Nanobody mutations at an interface with bacterial hydroxymethylglutaryl-CoA reductase

The starting design was a nanobody that could not be placed reliably on its target, a bacterial hydroxymethylglutaryl-CoA reductase sequence that may represent a single domain. All structures were computed, so every effect on binding is a prediction rather than a measurement.

Target: MDIEIFTLCDAAADYQGRLNILGVFDTIFASQMPAMHPFCSAALRMRFQMIERGQHSLTLHIVDDDGNLVVPAIEGAFSVEIPGNSQIASANLILNLGQLRFKNYGEYAINLAIDSRQEATLPFWVREPPKG

Starting design: EVQLVESGGGLVQAGGSLRLSCAASGFDIKDDTMGWYRQAPGKQRVVVASIQSSILFFYSNSVKGRFTISRDNAKNTVYLQMNSLKPEDTAVYYCAKLEFIGGLDSPGTAAYWGQGTQVTVSS

The two are predicted to dock like this:
Amino acid sequence: MDIEIFTLCDAAADYQGRLNILGVFDTIFASQMPAMHPFCSAALRMRFQMIERGQHSLTLHIVDDDGNLVVPAIEGAFSVEIPGNSQIASANLILNLGQLRFKNYGEYAINLAIDSRQEATLPFWVREPPKG
Amino acid sequence: EVQLVESGGGLVQAGGSLRLSCAASGFDIKDDTMGWYRQAPGKQRVVVASIQSSILFFYSNSVKGRFTISRDNAKNTVYLQMNSLKPEDTAVYYCAKLEFIGGLDSPGTAAYWGQGTQVTVSS
């Protein structure tokens, strides 16, 4: 299995298998703490081989620099179905994130695990706005 | 123009089964991501299961192995088969035309919601 896209963005949509991504970012600016970011998305595009058909577990953690969860852990399973004459298939996954609350400026990460193996990590930052 | 109408909720004993239906109109469900959400009293609405594509079906960890999402494109209807029900499954269940999977703190970018159907599981 390959992760072809994994990014934070202002919004994402899957339209008939086409992944639409608006406003990719890696930094949330906040003038003071605690801060709340009202909405964003994590957009993924995954590629599966025929041997990877069937059920897979998913865990997604969003953590601060101490490893504390920012939101409750996201845990679930996929069933992957690939047509019998195809060797490979791709699918999009959009995770919409509302009301993200941050206690501290600093580095954060989104950690993606599939079948109990960490497949990707996506760092992002919460910082003070640049001085004008 | 887009409507989603849920049915099939009710009261059931723990260990029992229910099948929820969501009749869609105004669009073809085969072309869209469809899902079921639930909202327990005092909690946020969370994803239960979704059809992301013809090859990707998501289930939250709390329902995997017990619930099955499916669709009948000819009837433009999405189903949720709920087996081995537990009191923790008690909630209002909503059908959605949606763009995400994962059961996050908000319903995300779901374009349309049904009115919901109550499921109550007694011990």
């Amino acid at each position: 299995m390959d992760i072809e896209i994994f990014t934070l963005c202002d919004a994402a949509a899957d339209y008939q298998g086409r992944l639409n991504i608006l406003g990719v970012f890696d930094t949330i600016f906040a003038s003071q703490m605690p801060a709340m970011h009202p909405f964003c998305s994590a957009a993924l595009r995954m590629r599966f081989q025929m041997i990877e058909r069937g059920q897979h577990s998913l865990t997604l953690h969003i953590v601060d620099d101490d490893g504390n969860l920012v939101v409750p852990a996201i845990e679930g399973a996929f069933s992957v179905e690939i047509p019998g004459n195809s060797q490979i298939a791709s699918a999009n996954l959009i995770l919409n994130l509302g009301q993200l609350r941050f206690k501290n400026y600093g580095e954060y990460a989104i950690n993606l695990a599939i079948d109990s193996r960490q497949e990707a990590t996506l760092p992002f930052w919460v910082r003070e706005p640049p001085k004008g | 123009e887009v409507q989603l109408v849920e049915s099939g909720g009710g009261l059931v004993q723990a260990g029992g089964s229910l099948r929820l239906s969501c009749a869609a109109s105004g669009f073809d469900i085969k072309d869209d991501t469809m899902g079921w959400y639930r909202q327990a009293p005092g909690k946020q609405r969370v994803v239960v299961a979704s059809i992301q594509s013809s090859i990707l079906f998501f289930y939250s960890n709390s329902v995997k192995g017990r619930f099955t999402i499916s669709r009948d494109n000819a009837k433009n209807t999405v189903y949720l088969q709920m087996n081995s029900l537990k009191p923790e499954d008690t909630a209002v269940y909503y059908c959605a035309k949606l763009e995400f999977i994962g059961g996050l703190d908000s319903p995300g970018t779901a374009a349309y919601w049904g009115q919901g159907t109550q499921v109550t599981v007694s011990s």

Numbering runs sequentially along each chain, and residues belong to the binder unless assigned to the target. Each step was built on, and compared with, the best design so far, called the reference.

Step 1 changed Thr33 to Gln in CDR1; without a reliable pose, the threonine had no assignable contacts. Predicted affinity increased, and the variant became the reference. Gln33 grazed target Asp14, suggesting that its longer side chain helped position the binder.

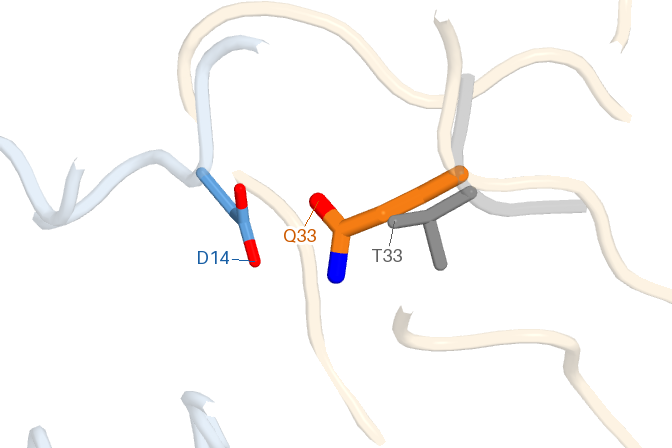
Thr33 to Gln beside target Asp14, with the old side chain gray, the new one orange and the target blue. The close-ups each come from a single predicted structure, whose polar contacts are dashed; the discussion ignores those that don't recur across predictions.

Step 2 combined Ile55 to Val in CDR2 with Phe100 to Asn in CDR3. Ile55 had packed against target Glu81, Ala89 and Ala91, while Phe100 skimmed target Ala12 and Ala13. Predicted affinity was much higher, and both mutations were kept. Val55 retained the alanine contacts and a backbone hydrogen bond to target Glu81; Asn100 made only light contacts. Reduced bulk may have eased the fit, though neither mutation was tested alone.

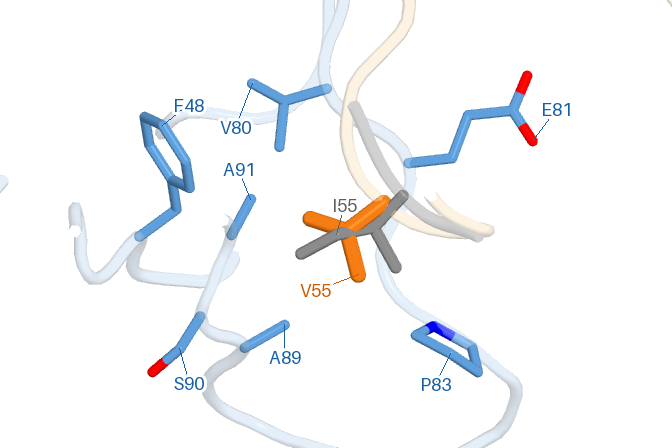
Ile55 to Val among target Glu81, Ala89 and Ala91.

Step 3 introduced Val55 to Thr and, in CDR3, Gly102 to Lys, Leu104 to Val and Ser106 to Glu. The original CDR3 residues had touched target Ile74, Ile94, Leu95 and Asn96. The modelled interface deteriorated sharply, and the set was discarded. The pose shifted, all three CDR3 positions disengaged, and CDR2 lost its backbone bonds to target Ser79 and Glu81. No single cause could be assigned.

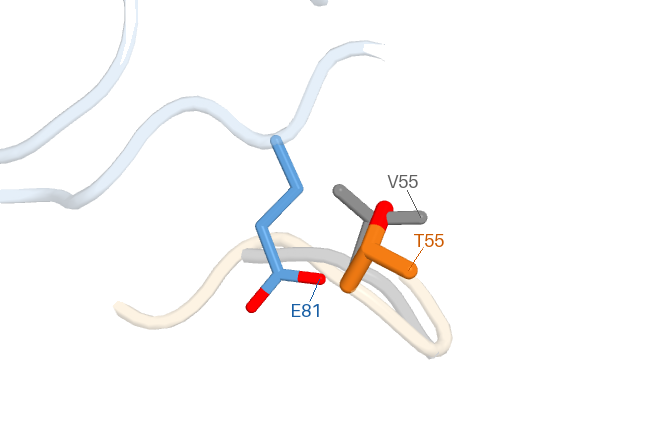
Val55 to Thr near target Glu81, with the old binder laid onto the variant's pose.

Step 4 paired Asp28 to Thr, at a CDR1 position without stable contacts, with Leu104 to Phe, where leucine lay against target Ile74 and Leu95. Predicted affinity was essentially unchanged, and the reference stood. Thr28 remained unengaged, while Phe104 additionally reached target Leu58 and Glu75. This patch apparently accommodated a ring without rewarding it.

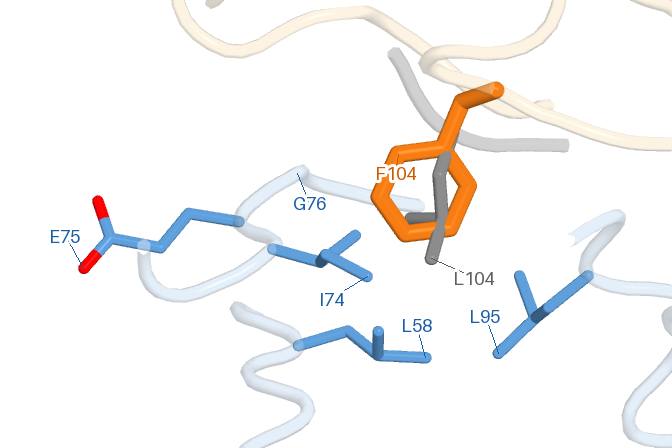
Leu104 to Phe among target Leu58, Ile74, Glu75 and Leu95.

Step 5 comprised Gln33 to Lys, Phe57 to Asn, Gly102 to Ser and Pro107 to Lys. Gln33 had rested on target Asp14 and Phe57, in CDR2, on target Glu81; Gly102 made faint contacts and Pro107 no lasting ones. The modelled interface improved, and all four were carried forward. Asn57 kept the backbone bond to target Ser79 and hydrogen-bonded to target Glu81, while Lys33 lay against target Asp14. These partners plausibly suited the two acidic residues, although individual contributions were unresolved.

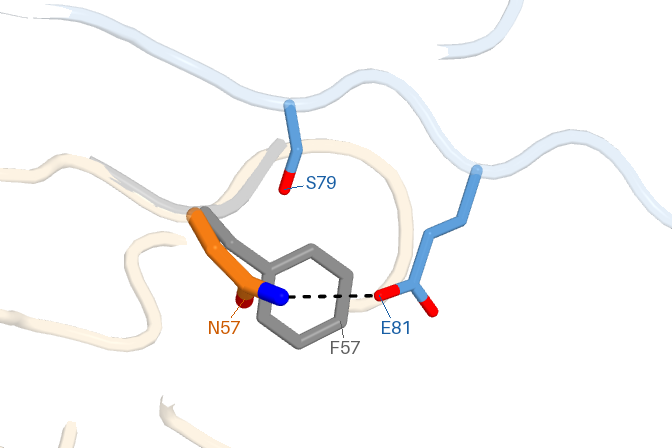
Phe57 to Asn beside target Ser79 and Glu81.

Step 6 changed Asp31 to Leu and Lys33 to Asn in CDR1, where Asp31 had brushed target Gln16 and Lys33 had met target Asp14. Predicted affinity decreased steeply, so neither was kept. Leu31 packed against target Gln16, but Asn33 scarcely reached target Asp14, and Ile101 lost contacts with target Ala13 and Asn96. Shortening residue 33 may have unsettled CDR3.

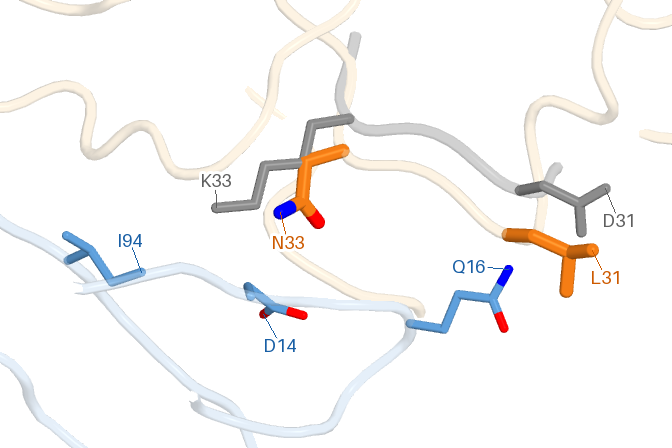
Lys33 to Asn and Asp31 to Leu near target Asp14, Gln16 and Ile94.

Step 7 altered CDR2 with Ser53 to Thr and Leu56 to Ser. Ser53 had just reached target Ala91, whereas Leu56 nestled among target Phe48, Phe78, Ala91 and Leu93. Predicted affinity was far lower, and the pair was dropped. No reliable pose remained. Removing leucine from a hydrophobic patch was a likely cause, but branching at position 53 could also have contributed.

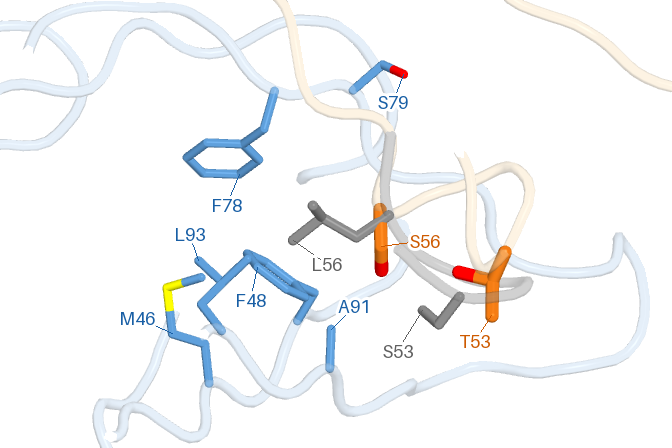
Leu56 to Ser and Ser53 to Thr, laid onto the reference pose, near target Phe48, Phe78, Ala91 and Leu93.

Step 8 changed Ser54 to Asn and Phe58 to Arg in CDR2. Ser54 had skimmed target Glu81, and Phe58 had covered target Gly76. The modelled interface deteriorated severely, and both were rejected. The binder sat differently, with neither new residue engaged, perhaps because charged arginine substituted poorly for the ring.

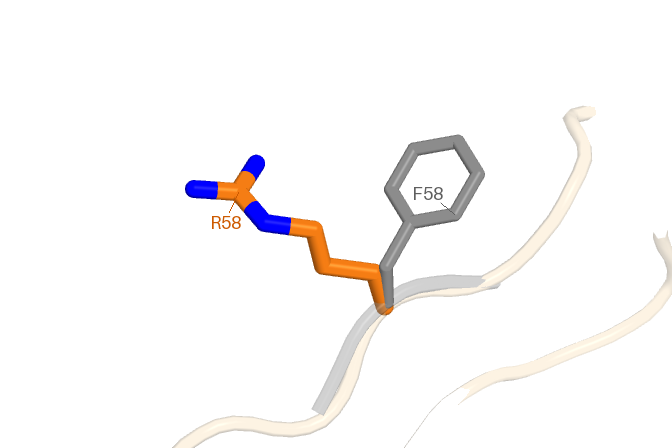
Phe58 to Arg, with the old binder laid onto the variant's pose and no target residue near enough to draw.

Step 9 combined Asn57 to Ser with Gly103 to Phe in CDR3. Asn57 had bonded to target Ser79 and Glu81, and Gly103 had grazed target Ile94 and Asn96. Predicted affinity decreased, leaving the reference in place. Phe103 reached target Ile74 and Leu95, but Ser57 lacked the bond to target Glu81, and Asn100 lost its backbone pairing with target Asp14. Those losses may have outweighed the added packing.

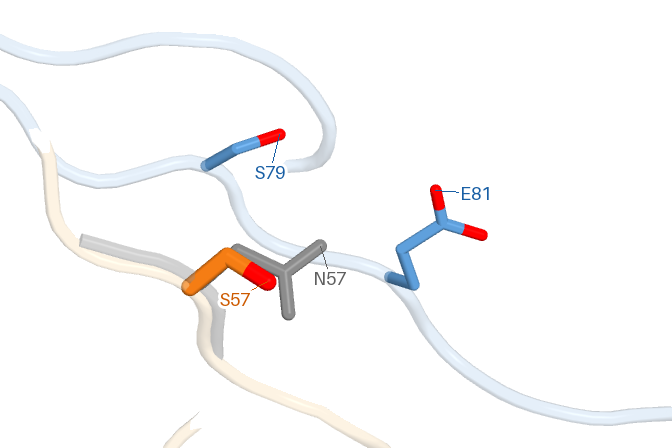
Asn57 to Ser beside target Ser79 and Glu81.

Step 10 introduced Asp31 to Phe, Val55 to Ile, Tyr59 to Phe and Gly103 to Ala. Val55 had packed against target Ala89 and Ala91, Tyr59 in CDR2 had paired with the backbone of target Ala77, and the others made light contacts. Predicted affinity was lower, and none was retained. Ile55 and Phe59 preserved those contacts, and Ala103 bonded to target Asn96, but Asn100 again lost its pairing with target Asp14. A side chain at 103 may have displaced CDR3.

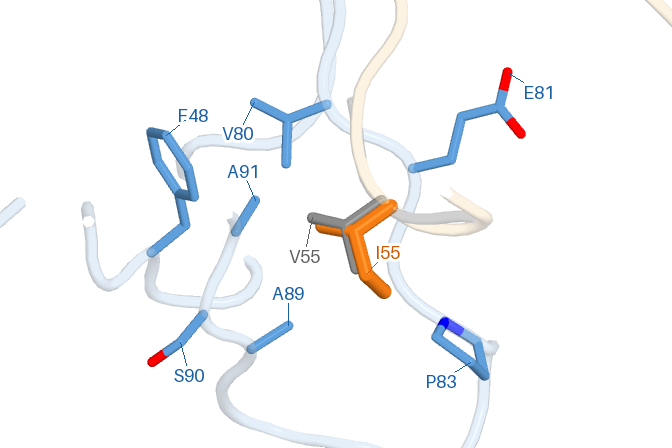
Val55 to Ile among target Glu81, Ala89 and Ala91.

Step 11 changed only Ser53 to Ile, where serine lightly touched target Ala91. A large decrease in predicted affinity ruled it out. The binder could no longer be placed reliably, suggesting little room for a branched side chain, consistent with step 7.

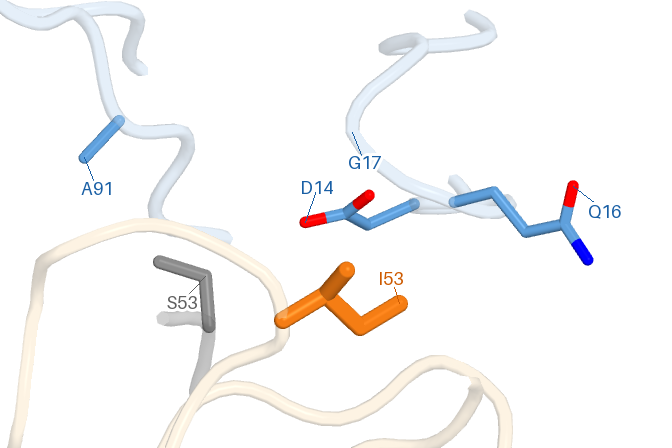
Ser53 to Ile near target Asp14, Gln16, Gly17 and Ala91.

Step 12 comprised Asp31 to Lys, Ser54 to Thr, Ile101 to Leu and Asp105 to His. The first two sites were peripheral; in CDR3, Ile101 had contacted target Ala13 and Asn96, and Asp105 had hydrogen-bonded to the latter. The modelled interface deteriorated, and the reference held. Leu101 kept its contacts, but His105 merely brushed target Asn96, so the lost bond was a plausible cause.

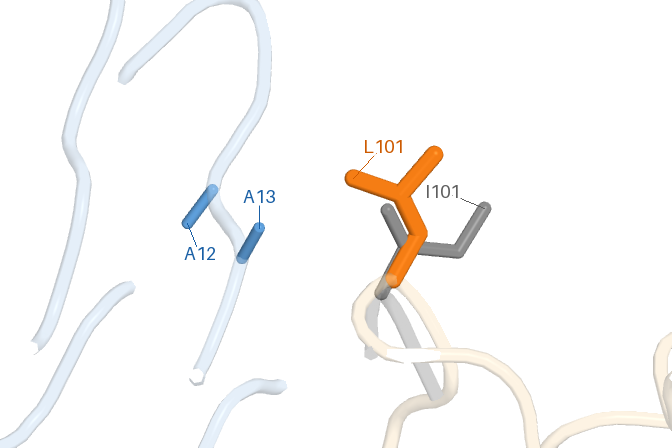
Ile101 to Leu beside target Ala12 and Ala13.

Step 13 paired Ser102 to Asn with Leu104 to Val. Ser102 had skimmed target Ile94 and Asn96, while Leu104 rested on target Leu93. Predicted affinity stayed about level, and the reference was retained. Asn102 remained marginal, and Val104 packed against target Leu95 instead, preserving a backbone bond to target Ile94 that may have mattered more than side-chain size.

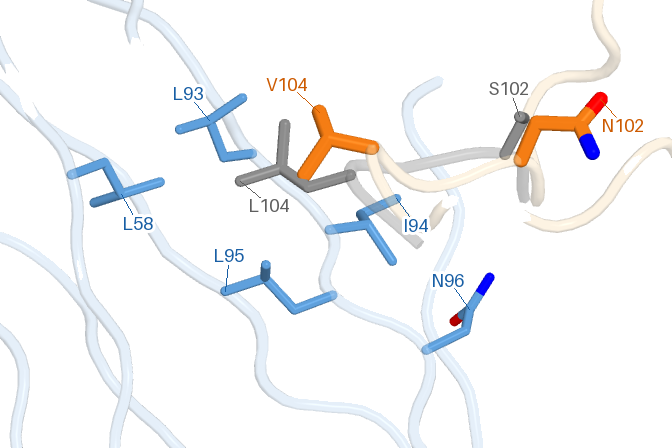
Leu104 to Val and Ser102 to Asn along target Leu93, Ile94, Leu95 and Asn96.

Step 14 changed Phe58 to Met alone, replacing the ring over target Gly76. Predicted affinity decreased, so phenylalanine stayed. Met58 reached target Phe78 and Leu93, while Leu104 lost its contacts with target Leu93 and Ile94, and Ile101 its bond to target Asn96. Methionine may have competed with CDR3 for the same surface.

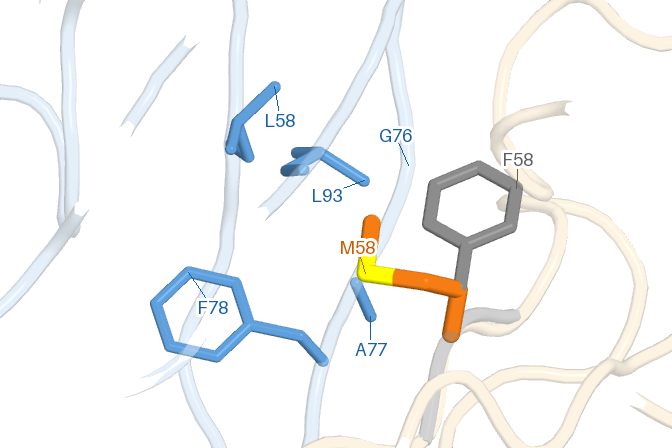
Phe58 to Met among target Gly76, Phe78 and Leu93.

Step 15 introduced Ser54 to Arg, Asn57 to Lys, Asn100 to Gly and Ile101 to Gly. The first two residues had contacted target Glu81, and the others had packed along target Ala13, Asp14 and Tyr15. The modelled interface deteriorated, and the set was dropped. Lys57 formed a salt bridge with target Glu81, which Arg54 only grazed, but the glycines gave up that packing and probably loosened CDR3.

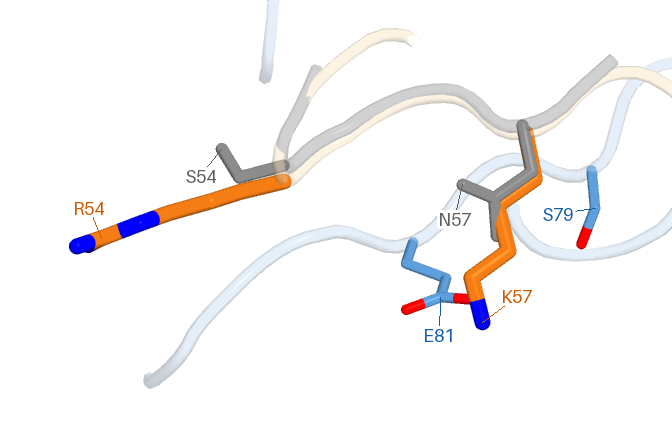
Asn57 to Lys and Ser54 to Arg near target Ser79 and Glu81.

The best design was the reference from step 5, carrying Lys33, Val55, Asn57, Asn100, Ser102 and Lys107. Its interface was modelled with confidence, and its predicted affinity was far higher than at the start.

Final design: EVQLVESGGGLVQAGGSLRLSCAASGFDIKDDKMGWYRQAPGKQRVVVASIQSSVLNFYSNSVKGRFTISRDNAKNTVYLQMNSLKPEDTAVYYCAKLENISGLDSKGTAAYWGQGTQVTVSS

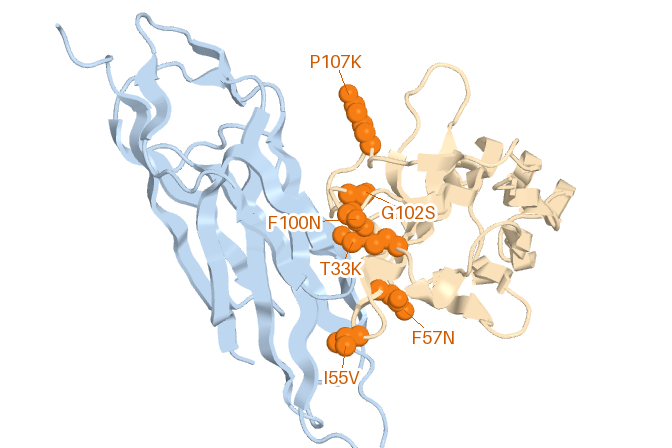
The final complex, with the target pale blue, the binder pale orange and mutated side chains as orange spheres.

The predictions favored a binder that paired its backbone with the target's, through CDR2 at target Ala77, Ser79 and Glu81 and through CDR3 at target Asp14 and Ile94. In CDR2 they favored small Ser53, compact Val55, hydrophobic Leu56, hydrogen-bonding Asn57 and aromatic Phe58. Elsewhere they preferred a long side chain at 33 facing target Asp14, packing from Asn100 and Ile101, glycine at 103, a hydrophobic residue at 104 and Asp105 bonded to target Asn96, though many of these preferences rested on combined mutations. They disfavored branching at 53, polar replacements at 56 or 58, and extra packing gained at the expense of existing backbone bonds.